# Reading a nanobody's interface with YhbY

On one face of YhbY, a ribosome assembly RNA-binding protein from Bacillota, a helix carries an exposed tyrosine among charged and polar side chains, with loops on either side. This is the surface our nanobody covers. All structures and binding changes here come from computer predictions, with nothing measured at the bench.

Target: MITGKQRAYLRKMAHQLEPIFQIGKEGVTDAFIDGLNKALTKREILKVHILETAMLDTRDTCNYVAERLGAEPVQAIGNKFIIYRKSDEEKYRKIELPRK

Starting nanobody: QVQLQESGGGLVQAGGSLRLSCAASGSGFIILGMGWYRQAPGKEREQVAGIFDDGTIRYADSVKGRFTISRDNDTVYLQMNSLKPEDTAVYYCAAFVVSPSGPGRIRRYWGQGTQVTVSS

Computed backbone of the complex, before any changes:
Amino acid sequence: MITGKQRAYLRKMAHQLEPIFQIGKEGVTDAFIDGLNKALTKREILKVHILETAMLDTRDTCNYVAERLGAEPVQAIGNKFIIYRKSDEEKYRKIELPRK
Amino acid sequence: QVQLQESGGGLVQAGGSLRLSCAASGSGFIILGMGWYRQAPGKEREQVAGIFDDGTIRYADSVKGRFTISRDNDTVYLQMNSLKPEDTAVYYCAAFVVSPSGPGRIRRYWGQGTQVTVSS
Repeated sequence: MITGKQRAYLRKMAHQLEPIFQIGKEGVTDAFIDGLNKALTKREILKVHILETAMLDTRDTCNYVAERLGAEPVQAIGNKFIIYRKSDEEKYRKIELPRK
Repeated sequence: QVQLQESGGGLVQAGGSLRLSCAASGSGFIILGMGWYRQAPGKEREQVAGIFDDGTIRYADSVKGRFTISRDNDTVYLQMNSLKPEDTAVYYCAAFVVSPSGPGRIRRYWGQGTQVTVSS
């Protein structure tokens, strides 16, 4: 679990990220979750775009996806959300969170 | 549309155990996952454990090996062993659901909470 200070750091870092995943009319599927899991291992932080056709609430969807993946919800604004998970593979660990 | 009722909280001495239960009731919902959160005075509400319909189980690092989440139909349980004073908090049941009568909208519902107090 990350602190509020660490979450703010991640929001700042992630400000310019482009979404690399989308959620469409099929919603949050097992295949989508599996793809996110693999991408989080390599990237540690990513942005998801919720298409209007999905008809999903951004905040609730972010929290659901994050919790299912053991990831941290970083931000949920408009039709996009950001999640973070420290990689369990050392070679992909590139994000250093502030201590305090 | 969905109501969550926690039970099983109380006062226990350090090293003791408690078992929390939470029953989901209502109609017209499909549960994607259920879990437990806690909020100590002056702290943010934090996830303790979650169990999802695909069999995935998650625990906070602070409770791994001491707490066990399980689910039977629309009831979720939290077995809390080796309790510490640091576990003192209001414990909230939560469920992520989707309504069959609406588009596939995911929503999180909360229970009213149950107090767990661990004395040294």

Numbering is sequential along each chain, with no antibody scheme. At the start, the binder's L32, F52, F96 and I106 surround the target's Y64. Binder Y37 and R108 engage target E67, while binder D54 and R58 reach target R68. Each mutant is compared with the parent, meaning the best design so far.

## F96R + R105K

How does F96R + R105K alter the way the binder recognises the target? Predicted recognition worsens sharply.

In CDR3, the parent's F96 rests against target N63, Y64 and E67, while R105 only grazes the target's M55–D57 loop. The mutant cannot be placed reliably. Trading a well-packed ring for a flexible, charged chain is the likelier culprit, though the substitutions are not tested separately.

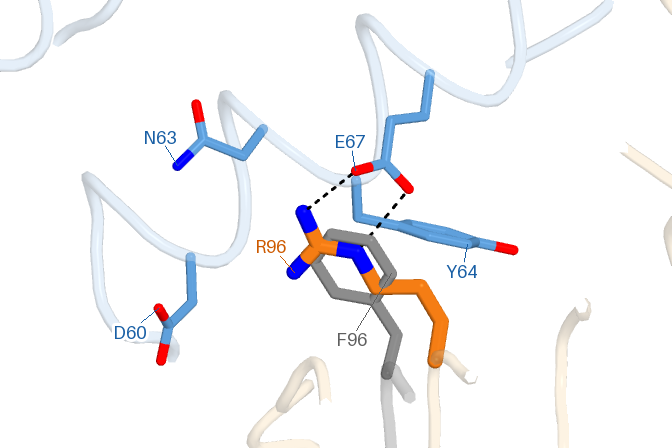
F96R beside target D60, N63, Y64 and E67, with the old side chain gray, the new one orange and target residues blue. These views use one predicted model apiece and draw its polar contacts as dashes; the text goes by what most predictions agree on, which may be fewer bonds.

## T56I

How does binding shift, if at all, with T56I? It is predicted to shift downward.

This CDR2 position brushes target R68 whether it holds threonine or the larger, nonpolar isoleucine. The contacts do not explain the loss.

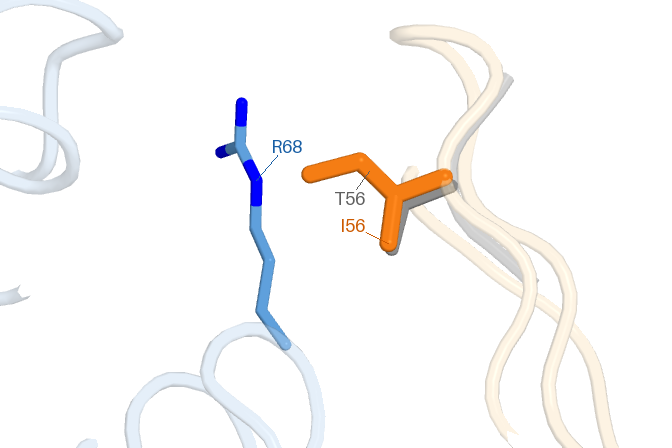
T56I near target R68.

## R107G

Is R107G expected to bind less well than the parent? Yes, much weaker binding is predicted.

The binder's R107, in CDR3, only skims target D60, yet with glycine no dependable binding mode emerges. The arginine may supply useful positive charge near an acidic patch, or glycine may leave the loop too flexible.

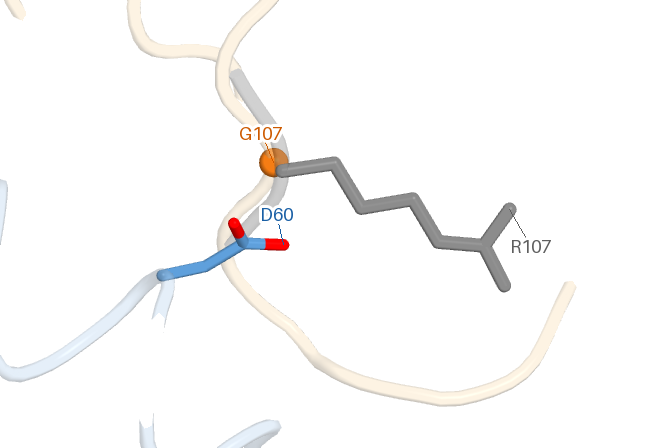
R107G near target D60.

## L32F + D54H + F96W + R105I

What does L32F + D54H + F96W + R105I do to recognition? In the model, it deteriorates badly.

The binder's L32, in CDR1, and F96 both become bulkier where they meet target Y64. Histidine replaces the aspartate that forms a salt bridge with target R68, and the peripheral R105 turns nonpolar. Crowding and the lost charge pair are plausible causes, but the mutant's position is too uncertain to tell.

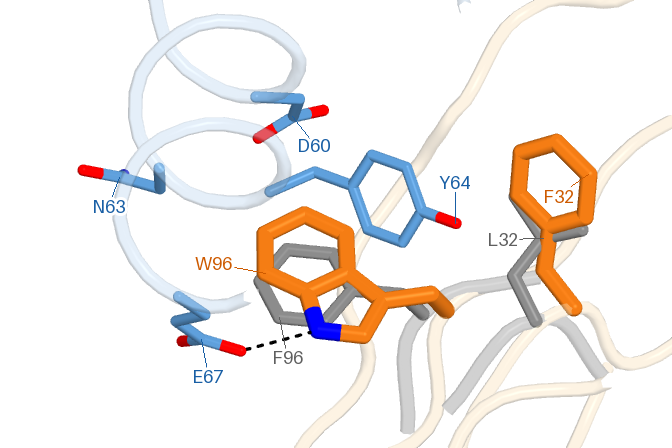
F96W and L32F with target D60, N63, Y64 and E67.

## R58Q

Does binding move with R58Q? The prediction moves down.

The parent's R58, in CDR2, hydrogen-bonds to the backbone of target R68 and lies along L69 and G70. The shorter glutamine keeps the bond and the G70 contact but loses L69. Farther away, binder I106 leaves target L56, and binder R108 loses its salt bridge to target E67. Arginine's reach may help seat the whole interface.

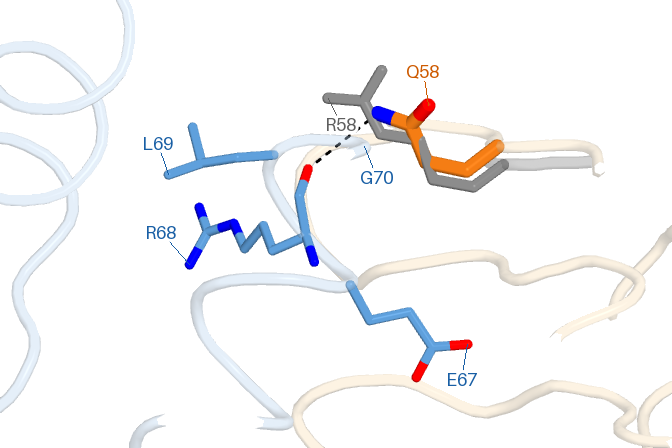
R58Q beside target E67, R68, L69 and G70.

## F96H + R108E

Is F96H + R108E predicted to bind less well than the parent? Yes, weaker binding is expected.

The binder's H96 preserves the ring's packing and adds a hydrogen bond to target E67. In the same loop, E108 hydrogen-bonds to target N63 and the D60 backbone, but gives up the E67 salt bridge and puts negative charge near both D60 and E67. Repulsion probably outweighs the new bonds, although neither substitution is isolated.

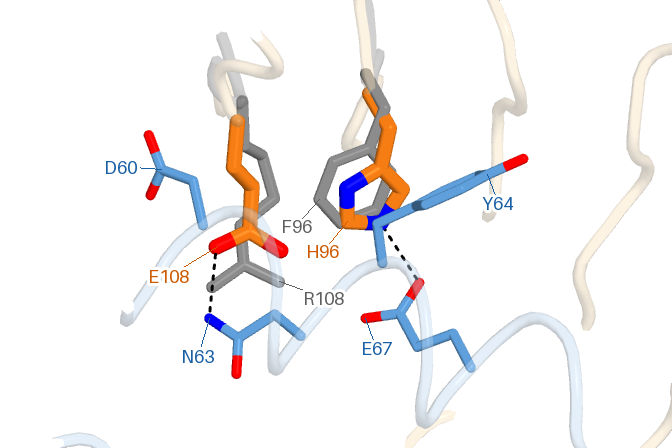
F96H and R108E with target D60, N63, Y64 and E67.

## T56V

How does T56V affect recognition? Predicted recognition is essentially unchanged.

Like threonine, valine makes only glancing contact with target R68, so the hydroxyl seems dispensable. Valine is close to threonine in size, which may be why it is tolerated where isoleucine is not. The parent keeps T56.

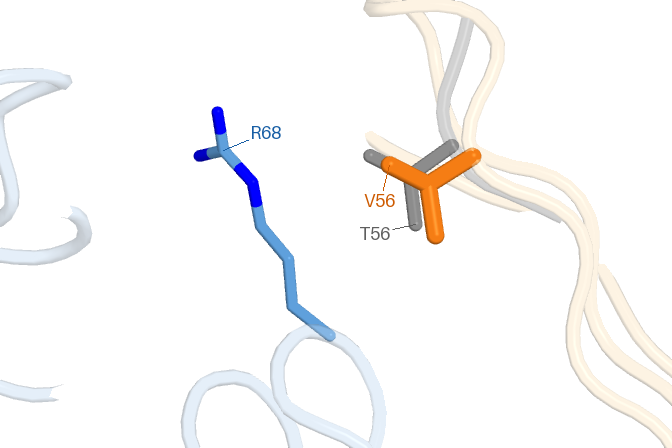
T56V near target R68.

## G102H + R105L

Which way, if either, does G102H + R105L shift binding? The computed shift is upward.

Where R105 only grazed the target, leucine settles against L56 and D57, although binder I106 gives up its own L56 contact. Nearby in CDR3, H102 lightly touches target A54 and M55, which glycine did not steadily reach. Leucine against leucine is an appealing nonpolar match, but the credit belongs to the pair. This mutant becomes the parent.

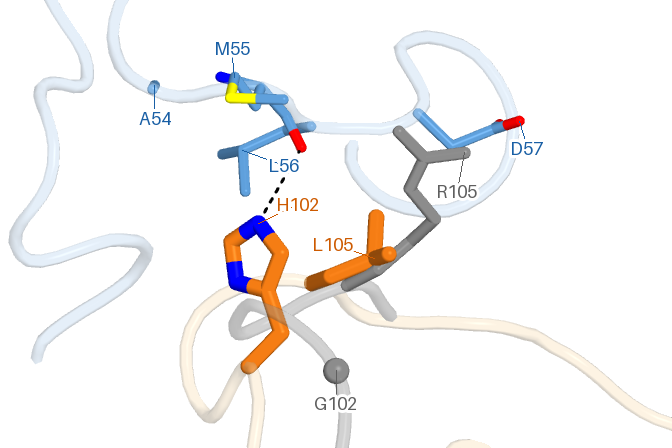
R105L and G102H beside target A54, M55, L56 and D57.

## P100Y

Would P100Y be expected to bind less well than the new parent? Yes, its predicted binding is weaker.

Neither residue makes lasting contact with the target, so the interface offers no explanation. Proline restricts the backbone and may help hold CDR3 in shape.

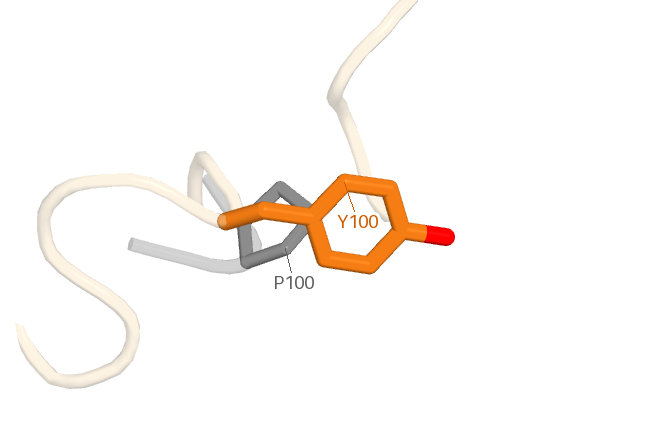
P100Y, with no target residue close enough to be drawn.

## L32W + F52R + F96Y + L105N

How does recognition respond to L32W + F52R + F96Y + L105N? Modelled recognition is far poorer.

The binder's L32, F52 and F96 all press on target Y64, and all change at once, while L105 turns polar beside target L56. No trustworthy complex results. Arginine at 52 would bring positive charge next to target R68, and tryptophan at 32 may not fit, but no single substitution can be blamed.

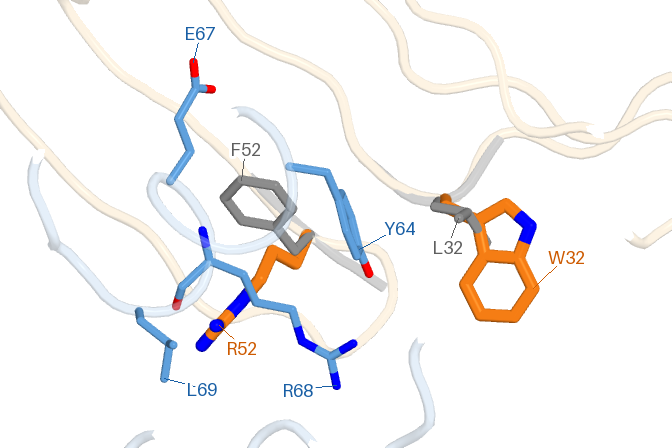
F52R and L32W with target Y64, E67, R68 and L69, the mutant laid onto the parent's pose.

## R58L + F96H + R107H + R108N

Where does R58L + F96H + R107H + R108N take binding? Steeply downward, according to the prediction.

In this parent, R107 forms a salt bridge with target D57, R108 forms one with target E67, and R58 bonds to the target backbone at R68. The mutant replaces all these arginines and shrinks the ring at 96, and it finds no convincing placement. Losing so much positive charge against an acidic surface is a likely contributor.

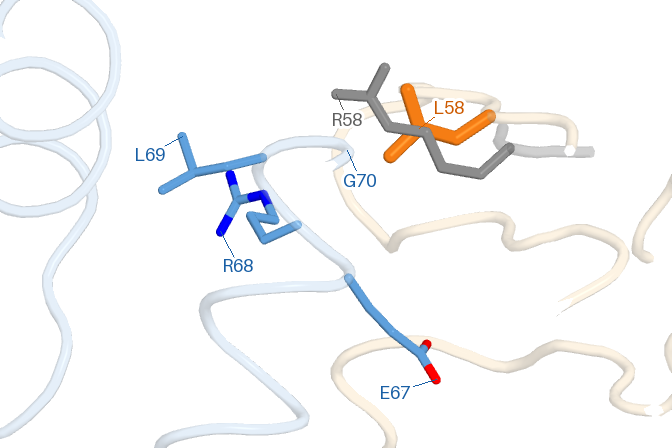
R58L beside target E67, R68, L69 and G70.

## R108L

Is weaker binding expected from R108L? Yes, the computed binding is far weaker.

Leucine retains the main-chain hydrogen bond to target D60 and leans on that residue, but loses both the N63 contact and the E67 salt bridge. A new bond from binder R58 to the target's E67 backbone does not compensate. This polar site seems to need arginine's length and charged tip.

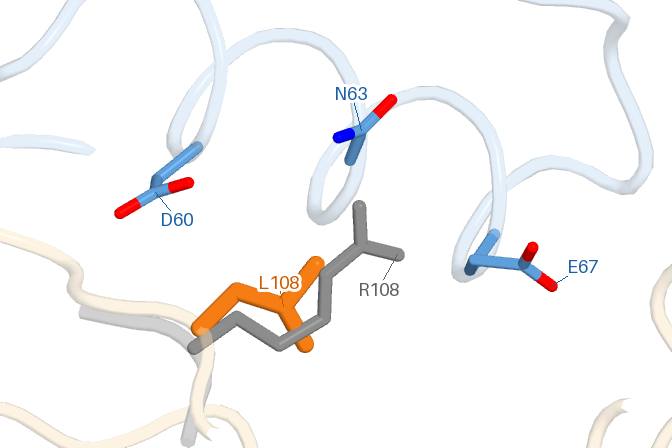
R108L with target D60, N63 and E67.

## G104N

How does G104N change recognition? It is predicted to improve.

The glycine in CDR3 hardly meets target L56. Asparagine reaches a different target loop, hydrogen-bonding to the K25 backbone and resting on G27, while binder R107 gains a salt bridge to target D60. A small amide is well suited to exposed backbone, and may anchor this end of CDR3. G104N joins the parent.

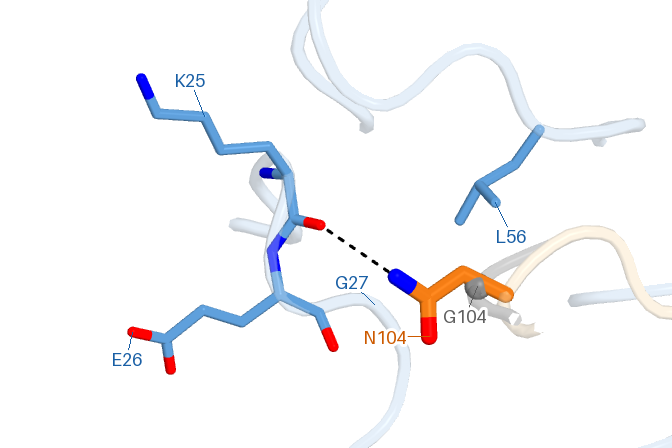
G104N among target K25, E26, G27 and L56.

## I30T + G33A + F96Y + V98T

Does I30T + G33A + F96Y + V98T shift binding? Yes, predicted binding shifts upward.

The binder's Y96 keeps the packing on target N63, Y64 and E67 and adds a hydrogen bond to E67, while framework Q47 loses one to that same residue. A33, in CDR1, just reaches target Y64. Positions 30 and 98 have no steady target contact before or after.

Tyrosine offers the clearest chemical rationale, though it is never tested alone. Its presence in an earlier, much poorer mutant shows how much the accompanying changes can matter. All four substitutions are carried forward.

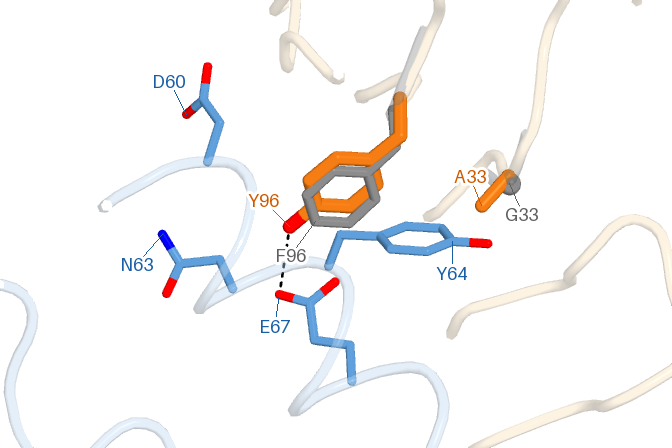
F96Y and G33A with target D60, N63, Y64 and E67.

## R58H + N104E

Is R58H + N104E predicted to bind less well than the parent? Yes, it is expected to bind much more weakly.

The binder's E104 forms a salt bridge with target K25 and touches I50, but abandons asparagine's backbone bonds to K25 and E26 and its contact with G27. H58 bonds to the target backbone at E67 and R68 but no longer covers L69 and G70.

Elsewhere, binder L105 leaves target D57, binder R107 loses its bridge to target D60, and binder D54 nears the like-charged target D30. Despite some new contacts, the binder appears to settle less favorably, and either substitution could be responsible.

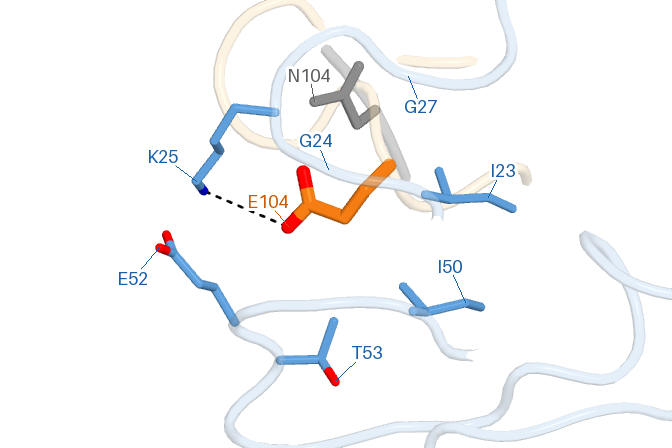
N104E with target I23, G24, K25, G27, I50, E52 and T53, the parent laid onto the mutant's pose.

## R107K

What happens to recognition with R107K? Predicted recognition stays about the same.

Arginine lies against target D57 and pairs with D60. Lysine preserves both interactions and also forms a salt bridge with D57, to no clear benefit. Together with the glycine result, this suggests that either long, positive side chain will serve. The parent keeps R107.

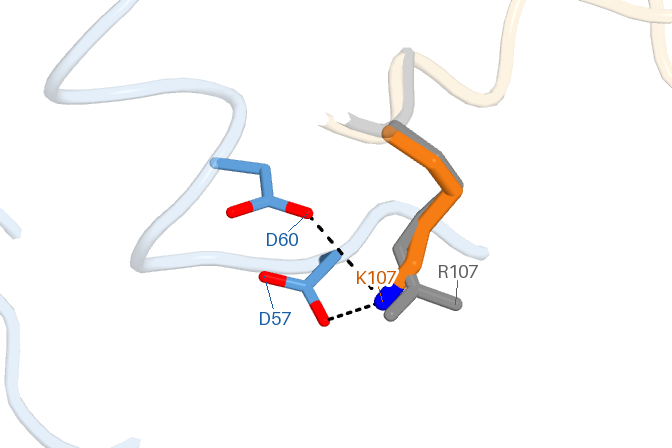
R107K beside target D57 and D60.

## What YhbY asks of a binder

The best design carries I30T + G33A + F96Y + V98T + G102H + G104N + R105L. Its modelled interface is confident, and its predicted binding is far better than at the start.

Final nanobody: QVQLQESGGGLVQAGGSLRLSCAASGSGFTILAMGWYRQAPGKEREQVAGIFDDGTIRYADSVKGRFTISRDNDTVYLQMNSLKPEDTAVYYCAAYVTSPSHPNLIRRYWGQGTQVTVSS

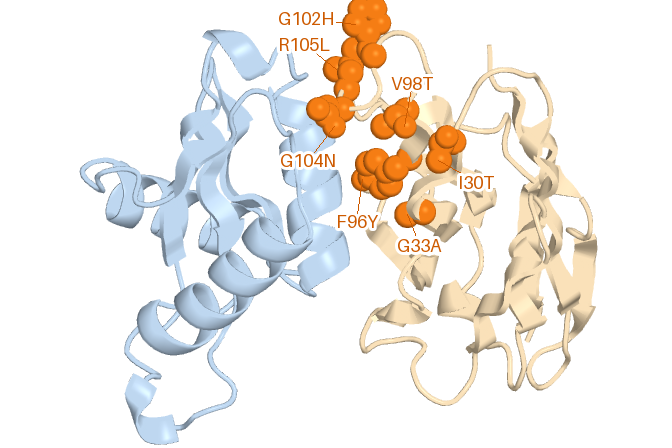
The whole final complex, with the target pale blue, the binder pale orange and side chains that differ from the start as orange spheres.

The predictions favor nonpolar and aromatic side chains around target Y64: the binder's L32, F52 and I106, with phenylalanine or tyrosine at 96. Around this core, they favor polar partners for the helix's charges. Binder Y37, Y96 and R108 meet target E67, binder D54 pairs with target R68, and arginine or lysine at 107 faces target D57 and D60.

At the edges, they favor the binder's long R58 along target R68–G70 and its N104 against the target's K25–G27 backbone. Binder L105, introduced together with H102, covers target L56.

They disfavor stripping positive charge from binder positions 58, 107 or 108, enlarging 56 to isoleucine, or swapping P100 for tyrosine. Mutants that put tryptophan or arginine next to target Y64 also fare badly in the models, though always in combination with other substitutions.